The target is a DUF4352 domain-containing protein from Actinomadura, and the sequence used here may represent a single domain of it. The binder is a nanobody of 115 residues.

Target sequence: MNKLTAALVGGAALATTLATALPASADAGHRVAPNASLQGTADVSSAAKMVRTGKIHYYKAKEIRGAKVYGHWYWARKGKAPAFVFVVIKVKDTRGDGKSAGFCYDLSASKTEPAIHDWCLVNRNGNGTTSRFTGALEGGQKFRVYAAVGRLDTKKHIFYTSLVGPKFRVR

Starting nanobody: EVQLVESGGGLVQTGDSLRLSCAASGSLSDDVVMAWFRQAPGKQRELVARVLDDGSTLYADFAKVRFTISRDTAKQTVYLQMSSLRPEDTAVYYCAVSTPLRLYWGQGTQVTVSS

The two are predicted to dock like this:
């Protein structure tokens, strides 16, 4: 039984990024980020006033059992405010095992900068559903993401991961 | 715009204590994470400790016995109480504050521990 766990973790990309960033955070659980569009200048209801100013960049985390995490981002502007990165996030729950799929991320300026804390956005709607989130990253904030599966404690707003994919830099 | 200012660094001797402070200017939401990092010469920056909005903490192994992180939400300030300092604690100490959307860094304060 333990040999299978080592095989799941033993991929080259998994060994270098997951070991340094995730082990301590995964045990303690992760804060659930606010699920009404991530705070910033973007408002879903007023998105019609937002103007895209750059190319659309698509991304997809490595799929894991129970979770697909993907989406896109682009530079945008709203009125005379400074430009921001608008992010669309999709989280598909792909197993009916009583666990939830999550999009987990940290904020960093470079790929070697240490993470302060991981946040997660969690699909609460069960197997076969896709949850959509949006956010506005002011100042061109960069981030690294991974797919996760776990249990959501709705009282504490903490997501306890039991399986995670490799972390990668979206921008 | 949020700016972070560290203070409390300096030159001390082995065994001494220091208290670092970091005050955030500007408006922060309540759900921020506050932390201390350090970077010794020739090394990568490493987490010392972090504290969440609910008061829960996480410490690096080297810090969990000798250092205490705390915060004052009303003053938007995070502290690092360092005790039993050793020469290997010599580093620039950086304050960091994270929202779900943005990470802020201070400019750092030097701590030097002599034999």
């Amino acid at each position: 039984m333990n040999k299978l766990t080592a095989a799941l973790v033993g991929g080259a990309a998994l060994a270098t990024t997951l070991a340094t960033a995730l082990p301590a955070s995964a045990d303690a659980g992760h804060r659930v980020a606010p699920n009404a569009s991530l705070q910033g200048t973007a408002d879903v209801s007023s998105a019609a006033k937002m103007v895209r100013t750059g190319k659309i960049h698509y991304y997809k985390a490595k799929e894991i059992r129970g979770a697909k995490v993907y989406g896109h981002w682009y530079w945008a502007r709203k009125g005379k405010a400074p430009a921001f990165v608008f992010v669309v996030i999709k989280v598909k729950d792909t197993r009916g095992d009583g666990k939830s799929a999550g999009f987990c991320y940290d904020l960093s300026a470079s790929k070697t900068e240490p993470a302060i804390h991981d946040w997660c956005l969690v699909n609460r709607n069960g197997n076969g559903t896709t949850s959509r989130f949006t956010g506005a990253l002011e100042g061109g904030q960069k981030f690294r993401v991974y797919a996760a599966v776990g249990r959501l404690d709705t009282k504490k707003h903490i997501f306890y991961t039991s399986l995670v994919g490799p972390k990668f830099r979206v921008r | 715009e949020v700016q972070l200012v560290e203070s409390g660094g300096g030159l001390v001797q082995t065994g001494d204590s220091l208290r670092l402070s970091c005050a955030a200017s500007g408006s922060l939401s309540d759900d921020v994470v506050m932390a201390w990092f350090r970077q010794a010469p020739g090394k990568q920056r490493e987490l010392v400790a972090r504290v969440l909005d609910d008061g829960s903490t996480l410490y690096a192994d080297f810090a969990k016995v000798r250092f205490t992180i705390s915060r004052d939400t009303a003053k938007q300030t995070v502290y690092l109480q360092m005790s039993s300092l050793r020469p290997e604690d010599t580093a620039v100490y950086y304050c960091a504050v994270s929202t779900p959307l943005r990470l802020y860094w201070g400019q750092g304060t030097q701590v030097t521990v002599s034999s």

The site combines loops, strands and a little helix. It offers the hydrophobic side chains of target Leu107, Ile116 and Trp119, along with charged residues such as Arg31 and Glu113. The starting nanobody meets it with all three complementarity-determining regions (CDRs) and part of its framework. Numbering is sequential along each chain and follows no antibody scheme.

All structures and outcomes below are computed rather than measured, so real binding may differ. Each trial alters the incumbent, the best design so far, and its mutations are carried forward only if they improve on it.

## Trial 1: Leu101→Asp

Leu101 in CDR3 rests against target Leu38, Gln39 and Leu137. With aspartate in its place, predicted binding is greatly reduced. The new residue trades target Leu137 for Gly40, the nanobody shifts, and the salt bridge from binder Asp54 to target Arg31 is among the contacts lost. A carboxylate probably suits this partly hydrophobic spot poorly, especially with target Glu138 nearby.

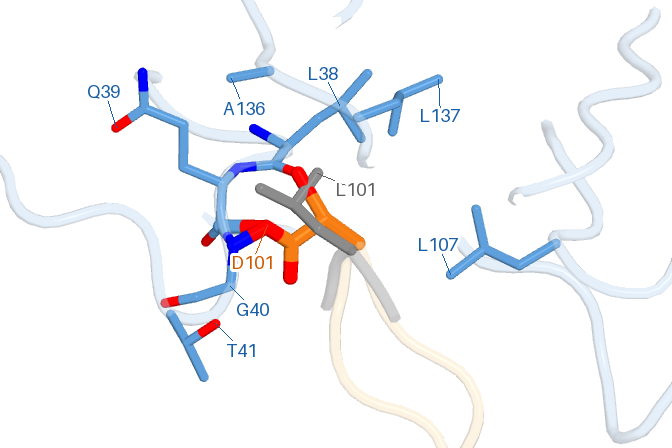
Leu101→Asp, with the old side chain gray, the new one orange, and target residues including Leu38, Gln39 and Leu137 blue. Dashes in these pictures mark polar contacts in a single prediction; the text counts only contacts that most of the models share.

## Trial 2: Arg50→Tyr

Arg50 in CDR2 only grazes target Ile116 and His117. The tyrosine variant is predicted to bind far more weakly. It has no reliable placement on the target, and the arginine's sparse contacts do not explain so large a loss.

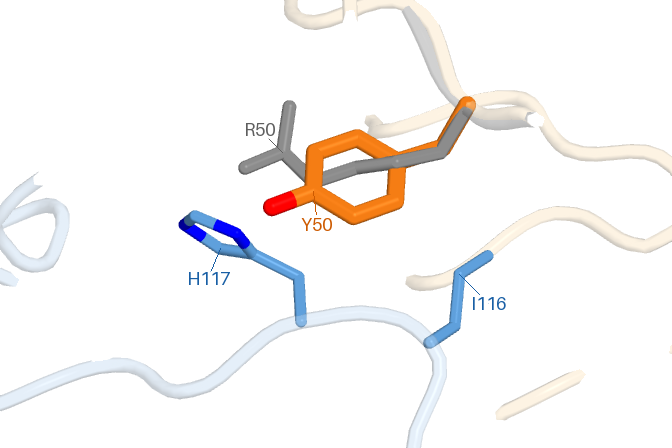
Arg50→Tyr, overlaid on the incumbent's pose beside target Ile116 and His117.

## Trial 3: Leu103→Ile

Leu103 in CDR3 lies against target Leu107 and Ile116 and makes a backbone hydrogen bond to Gln141. Isoleucine leaves predicted binding essentially unchanged. Although the pose shifts, the same contacts remain, suggesting that the exact shape of this side chain matters little.

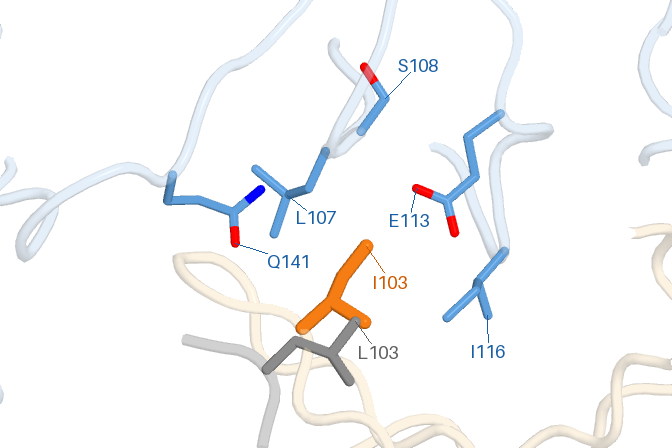
Leu103→Ile with target Leu107, Ile116 and Gln141.

## Trial 4: Pro100→Ser, Leu101→Asn, Arg102→Phe

In CDR3, Pro100 contacts target Ala33, Pro34 and Trp119, and its backbone bonds to Tyr105. Binder Leu101 meets target Leu38, Gln39 and Leu137, while binder Arg102 skims the surface. Together the mutations lower predicted affinity. Ser100 retains the proline's partners and Phe102 reaches target Glu138, but Asn101 exchanges the leucine's packing for a hydrogen bond to the backbone of target Ala136. Lost packing or a looser loop could be responsible.

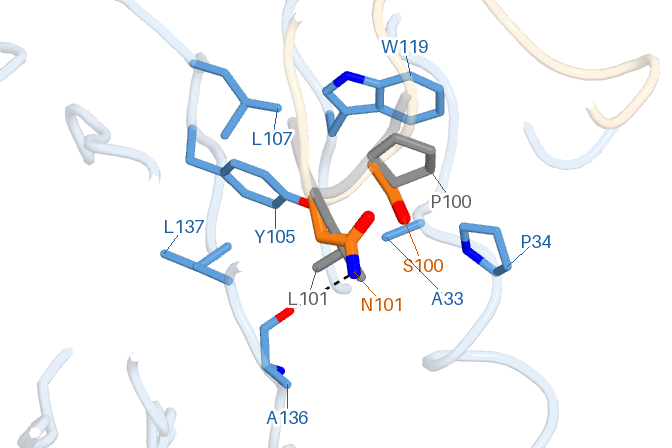
Pro100→Ser and Leu101→Asn with target Pro34, Trp119 and Ala136.

## Trial 5: Val33→Ser, Ala96→Thr, Leu101→Phe

Val33 in CDR1 sits against target Ile116, His117 and Trp119. Binder Ala96 brushes the same isoleucine, and binder Leu101 still lies by target Leu38 and Leu137. The combination is predicted to be severely damaging, and no dependable pose emerges. Serine may weaken the hydrophobic contact, or the larger residues may crowd the interface, but the effects cannot be separated.

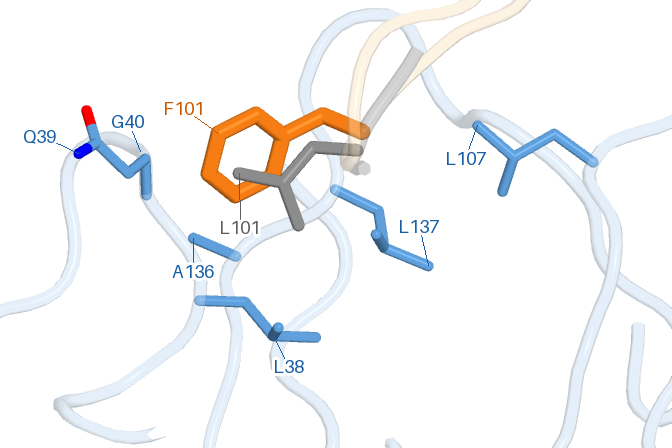
Leu101→Phe, overlaid on the incumbent's pose near target Leu38, Gln39 and Leu137.

## Trial 6: Leu52→Phe, Leu101→Arg

Leu52 in CDR2 touches target His117, and binder Leu101 has its original contacts with target Leu38, Gln39 and Leu137. Predicted binding is improved, and the double mutant becomes the incumbent.

Phe52 spans target His117 and Arg31, and binder Ser56 gains a hydrogen bond to that arginine. Arg101 lies along target Leu38, Ala136 and Glu138, forming both a salt bridge and a backbone-to-backbone hydrogen bond with the glutamate. Charge complementarity would fit the poor showing of aspartate here, though the broader aromatic surface at position 52 may contribute as well.

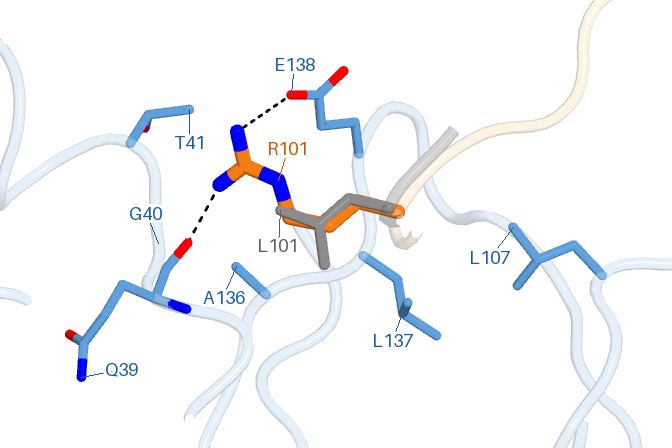
Leu101→Arg with target Ala136, Leu137 and Glu138.

## Trial 7: Asp31→Ile, Ser98→Ala

Asp31 in CDR1 contacts target Pro34, and Ser98 in CDR3 contacts target Ile116. This pair of mutations underperforms badly in silico. Both contacts fade, the nanobody moves, and binder Pro100 loses its hold on target Tyr105 and Trp119. One or both of the original polar residues may help to position the loops.

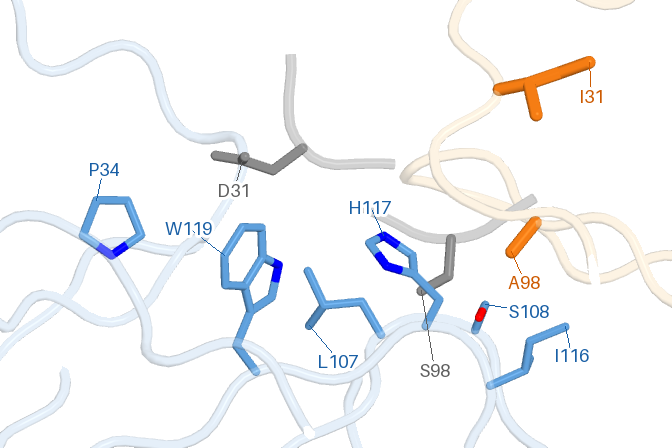
Asp31→Ile and Ser98→Ala with target Pro34, Ile116 and Trp119.

## Trial 8: Arg50→Gln

In the incumbent, binder Arg50 now donates a hydrogen bond to the backbone of target Ile116. Predicted affinity is much lower with glutamine, and the variant cannot be placed with confidence. Since tyrosine also fares poorly, the position probably depends on arginine's reach, its charge or both.

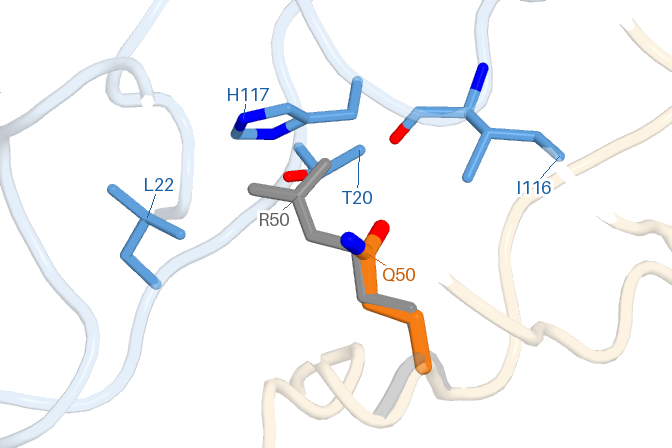
Arg50→Gln, overlaid on the incumbent's pose near target Ile116 and His117.

## Trial 9: Leu103→Ile, Tyr104→Asn

Binder Leu103 contacts target Leu107, Ile116 and Gln141, while its neighbour Tyr104 just reaches target Glu138. The variant is predicted to bind much more weakly. Ile103 adds contacts with target Ser108 and Ala109 but loses the bond to Gln141, and binder Arg101 loses its backbone bond to target Glu138. Because isoleucine alone is tolerated in the starting design, suspicion falls on Asn104 or on the combination.

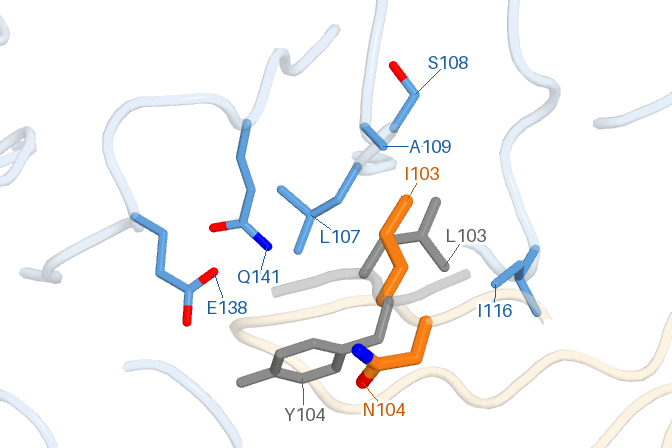
Leu103→Ile and Tyr104→Asn with target Leu107, Ile116, Glu138 and Gln141.

## Trial 10: Tyr59→Ile

Tyr59 in CDR2 has no lasting contact with the target. The mutation is predicted to be tolerated, with no clear gain, and the incumbent stands. Isoleucine likewise stays out of the interface, which probably explains the indifference.

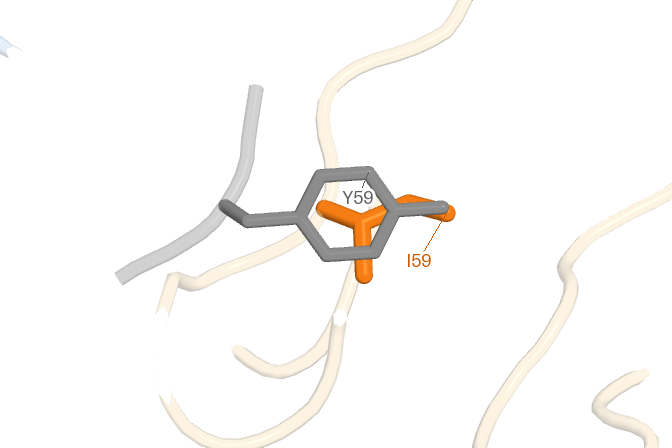
Tyr59→Ile, with no target residue near enough to draw.

## Trial 11: Pro100→Val, Arg102→Ile

Binder Pro100 engages target Tyr105 and Trp119, and binder Arg102 now leans on target Glu138. Predicted binding is sharply reduced. The pose changes, both new residues make only glancing contact, and binder Val33 parts from target Trp119. Two β-branched residues may favor a different CDR3 conformation.

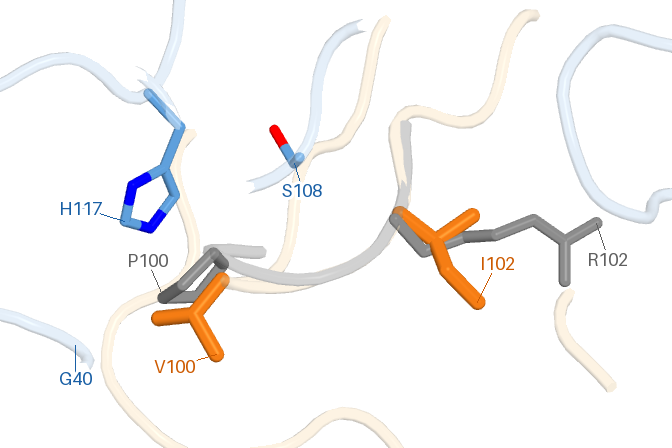
Pro100→Val and Arg102→Ile near target Gly40, Ser108 and His117, with the incumbent overlaid on the variant's pose.

## Trial 12: Asp31→Asn

Binder Asp31 rests on target Pro34. With asparagine, the nanobody is predicted to bind more tightly, and the mutation is carried forward. Asn31 touches the same proline, so the contacts do not explain the gain. A neutral amide of similar size may simply cost less to shield from water than a carboxylate.

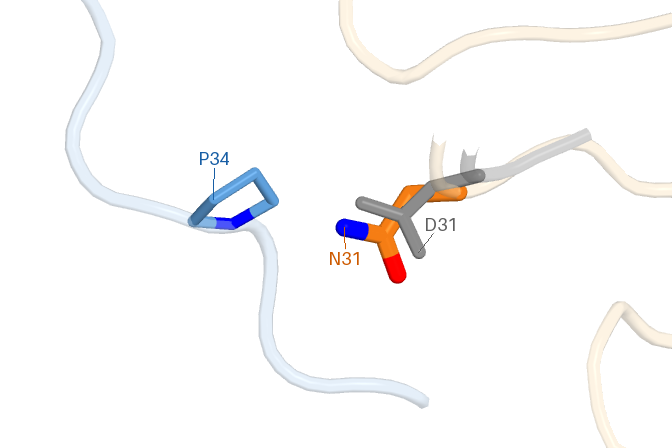
Asp31→Asn beside target Pro34.

## Trial 13: Thr99→Met

Thr99 in CDR3 lightly touches target Leu107 and Trp119. Methionine is predicted to be highly damaging. It packs no better, while binder Arg101 picks up target Ser37 and loses its backbone bond to Glu138. Threonine therefore seems to matter through the shape of the loop.

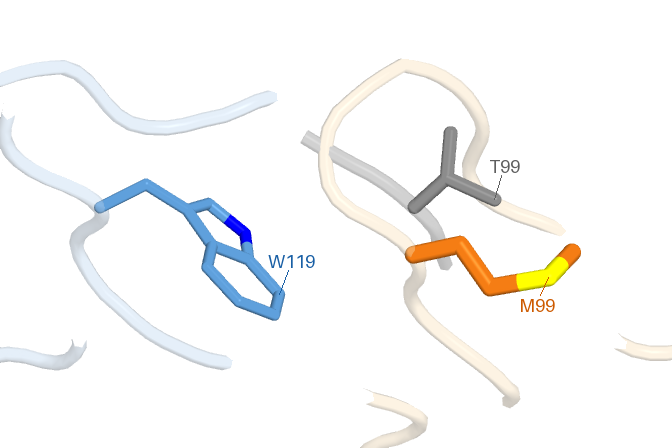
Thr99→Met beside target Trp119.

## Trial 14: Pro100→Tyr, Arg102→Thr, Leu103→Arg

These CDR3 residues span the site: Pro100 meets target Pro34, Tyr105 and Trp119, Arg102 meets target Glu138, and Leu103 meets target Leu107, Ile116 and Gln141. The variant underperforms the incumbent in silico. Tyr100 keeps the proline's partners, and Arg103 forms a salt bridge with target Glu113. However, Thr102 leaves target Glu138, and binder Arg101 again loses its backbone bond there. The new polar contacts apparently fail to repay these losses.

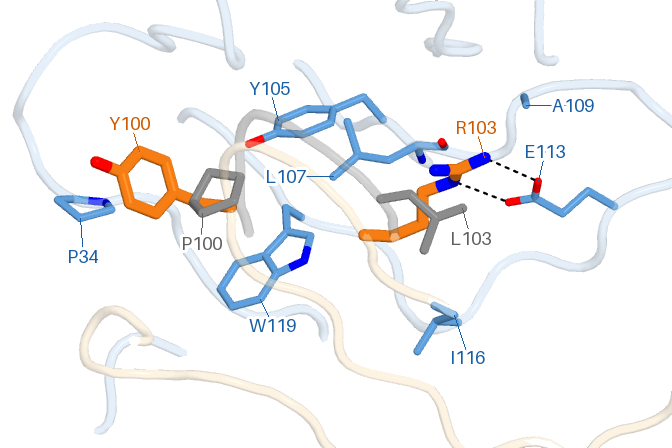
Pro100→Tyr and Leu103→Arg with target Pro34, Leu107, Glu113 and Trp119.

## Trial 15: Asn31→Val, Ser98→Asn, Arg101→Tyr

Binder Asn31 touches target Pro34, binder Ser98 touches target Ile116, and binder Arg101 engages target Ala136 and Glu138. Predicted affinity is far lower, with no trustworthy pose to inspect. Removing the positive charge beside the glutamate is a plausible cause, but any of the mutations could contribute.

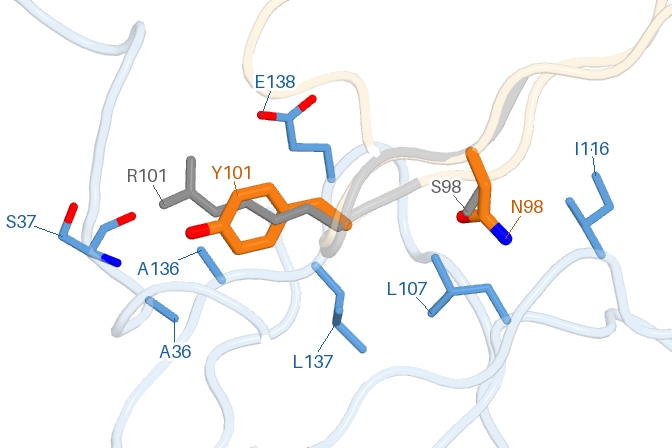
Ser98→Asn and Arg101→Tyr, overlaid on the incumbent's pose near target Ile116, Ala136 and Glu138.

## Trial 16: Pro100→Asp

The ring of binder Pro100 sits against target Pro34 and Trp119, with its backbone bonded to Tyr105. Aspartate greatly reduces predicted binding. It nevertheless keeps those partners and adds hydrogen bonds to target Asn35. The likely costs are a charge placed against nonpolar rings and the loss of proline's backbone restraint. The latter would fit every replacement tried here.

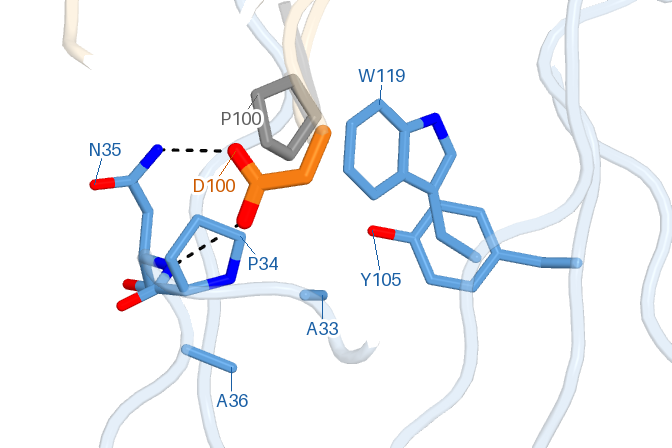
Pro100→Asp with target Pro34, Asn35, Tyr105 and Trp119.

## Trial 17: Asp30→Ser, Leu58→Gln, Leu103→Ala

Asp30 in CDR1 makes no stable contact, and Leu58 in CDR2 grazes target Asp27. Binder Leu103 lies against target Leu107 and Ile116 and bonds to Gln141. The set is predicted to be advantageous, and all three mutations are kept.

Ser30 and Gln58 remain peripheral, while Ala103 gives up the packing but retains the backbone bond. Binder Ser98 and the backbone of Thr99 gain hydrogen bonds to target Trp119, and binder Tyr104 gains one to target Glu138. A smaller residue may let CDR3 settle more favorably, although no single mutation can be credited.

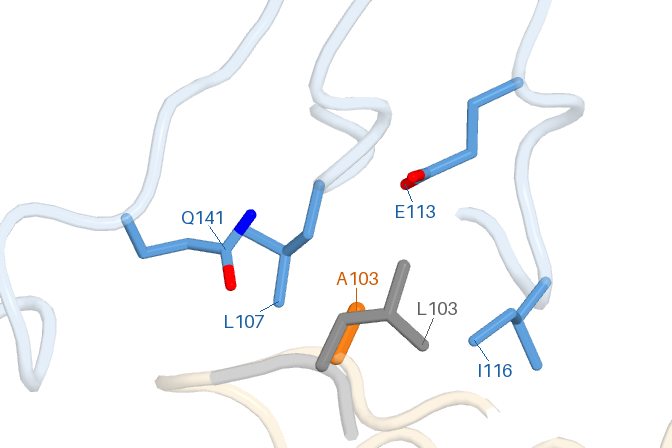
Leu103→Ala with target Leu107, Ile116 and Gln141.

## The resulting design

The best design comes from trial 17 and far outperforms the start in silico. It carries Asp30→Ser, Asp31→Asn, Leu52→Phe, Leu58→Gln, Leu101→Arg and Leu103→Ala, and its interface is predicted with confidence.

Final nanobody: EVQLVESGGGLVQTGDSLRLSCAASGSLSSNVVMAWFRQAPGKQRELVARVFDDGSTQYADFAKVRFTISRDTAKQTVYLQMSSLRPEDTAVYYCAVSTPRRAYWGQGTQVTVSS

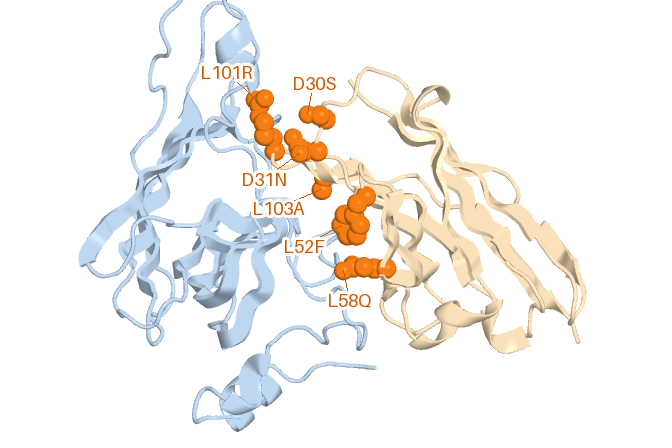
The final complex, with the target pale blue, the binder pale orange, and side chains that differ from the start as orange spheres.

The predictions favor a CDR3 that keeps its shape and its backbone hydrogen bonds. Binder Thr99 and Pro100 hold the loop against target Trp119 and Tyr105, while a long, positive Arg101 and an aromatic Tyr104 engage target Glu138. Binder position 103 can be as small as alanine and still bond to target Gln141.

Around this loop, the favored design covers target Ile116 with the binder's small Ala96 and Ser98 and its aromatic Phe37 and Trp105, and keeps binder Arg50 to reach that isoleucine's backbone. Binder Val33 supplies nonpolar contact with target His117 and Trp119, and binder Phe52, Asp54 and Ser56 surround target Arg31 with a ring, a negative charge and a hydroxyl. A neutral amide is preferred at binder position 31.

The predictions disfavor aspartate at binder positions 100 and 101, methionine at 99, and each tested replacement of Arg50 or Pro100. Extra contacts are a poor guide when they come with changes that may unsettle CDR3.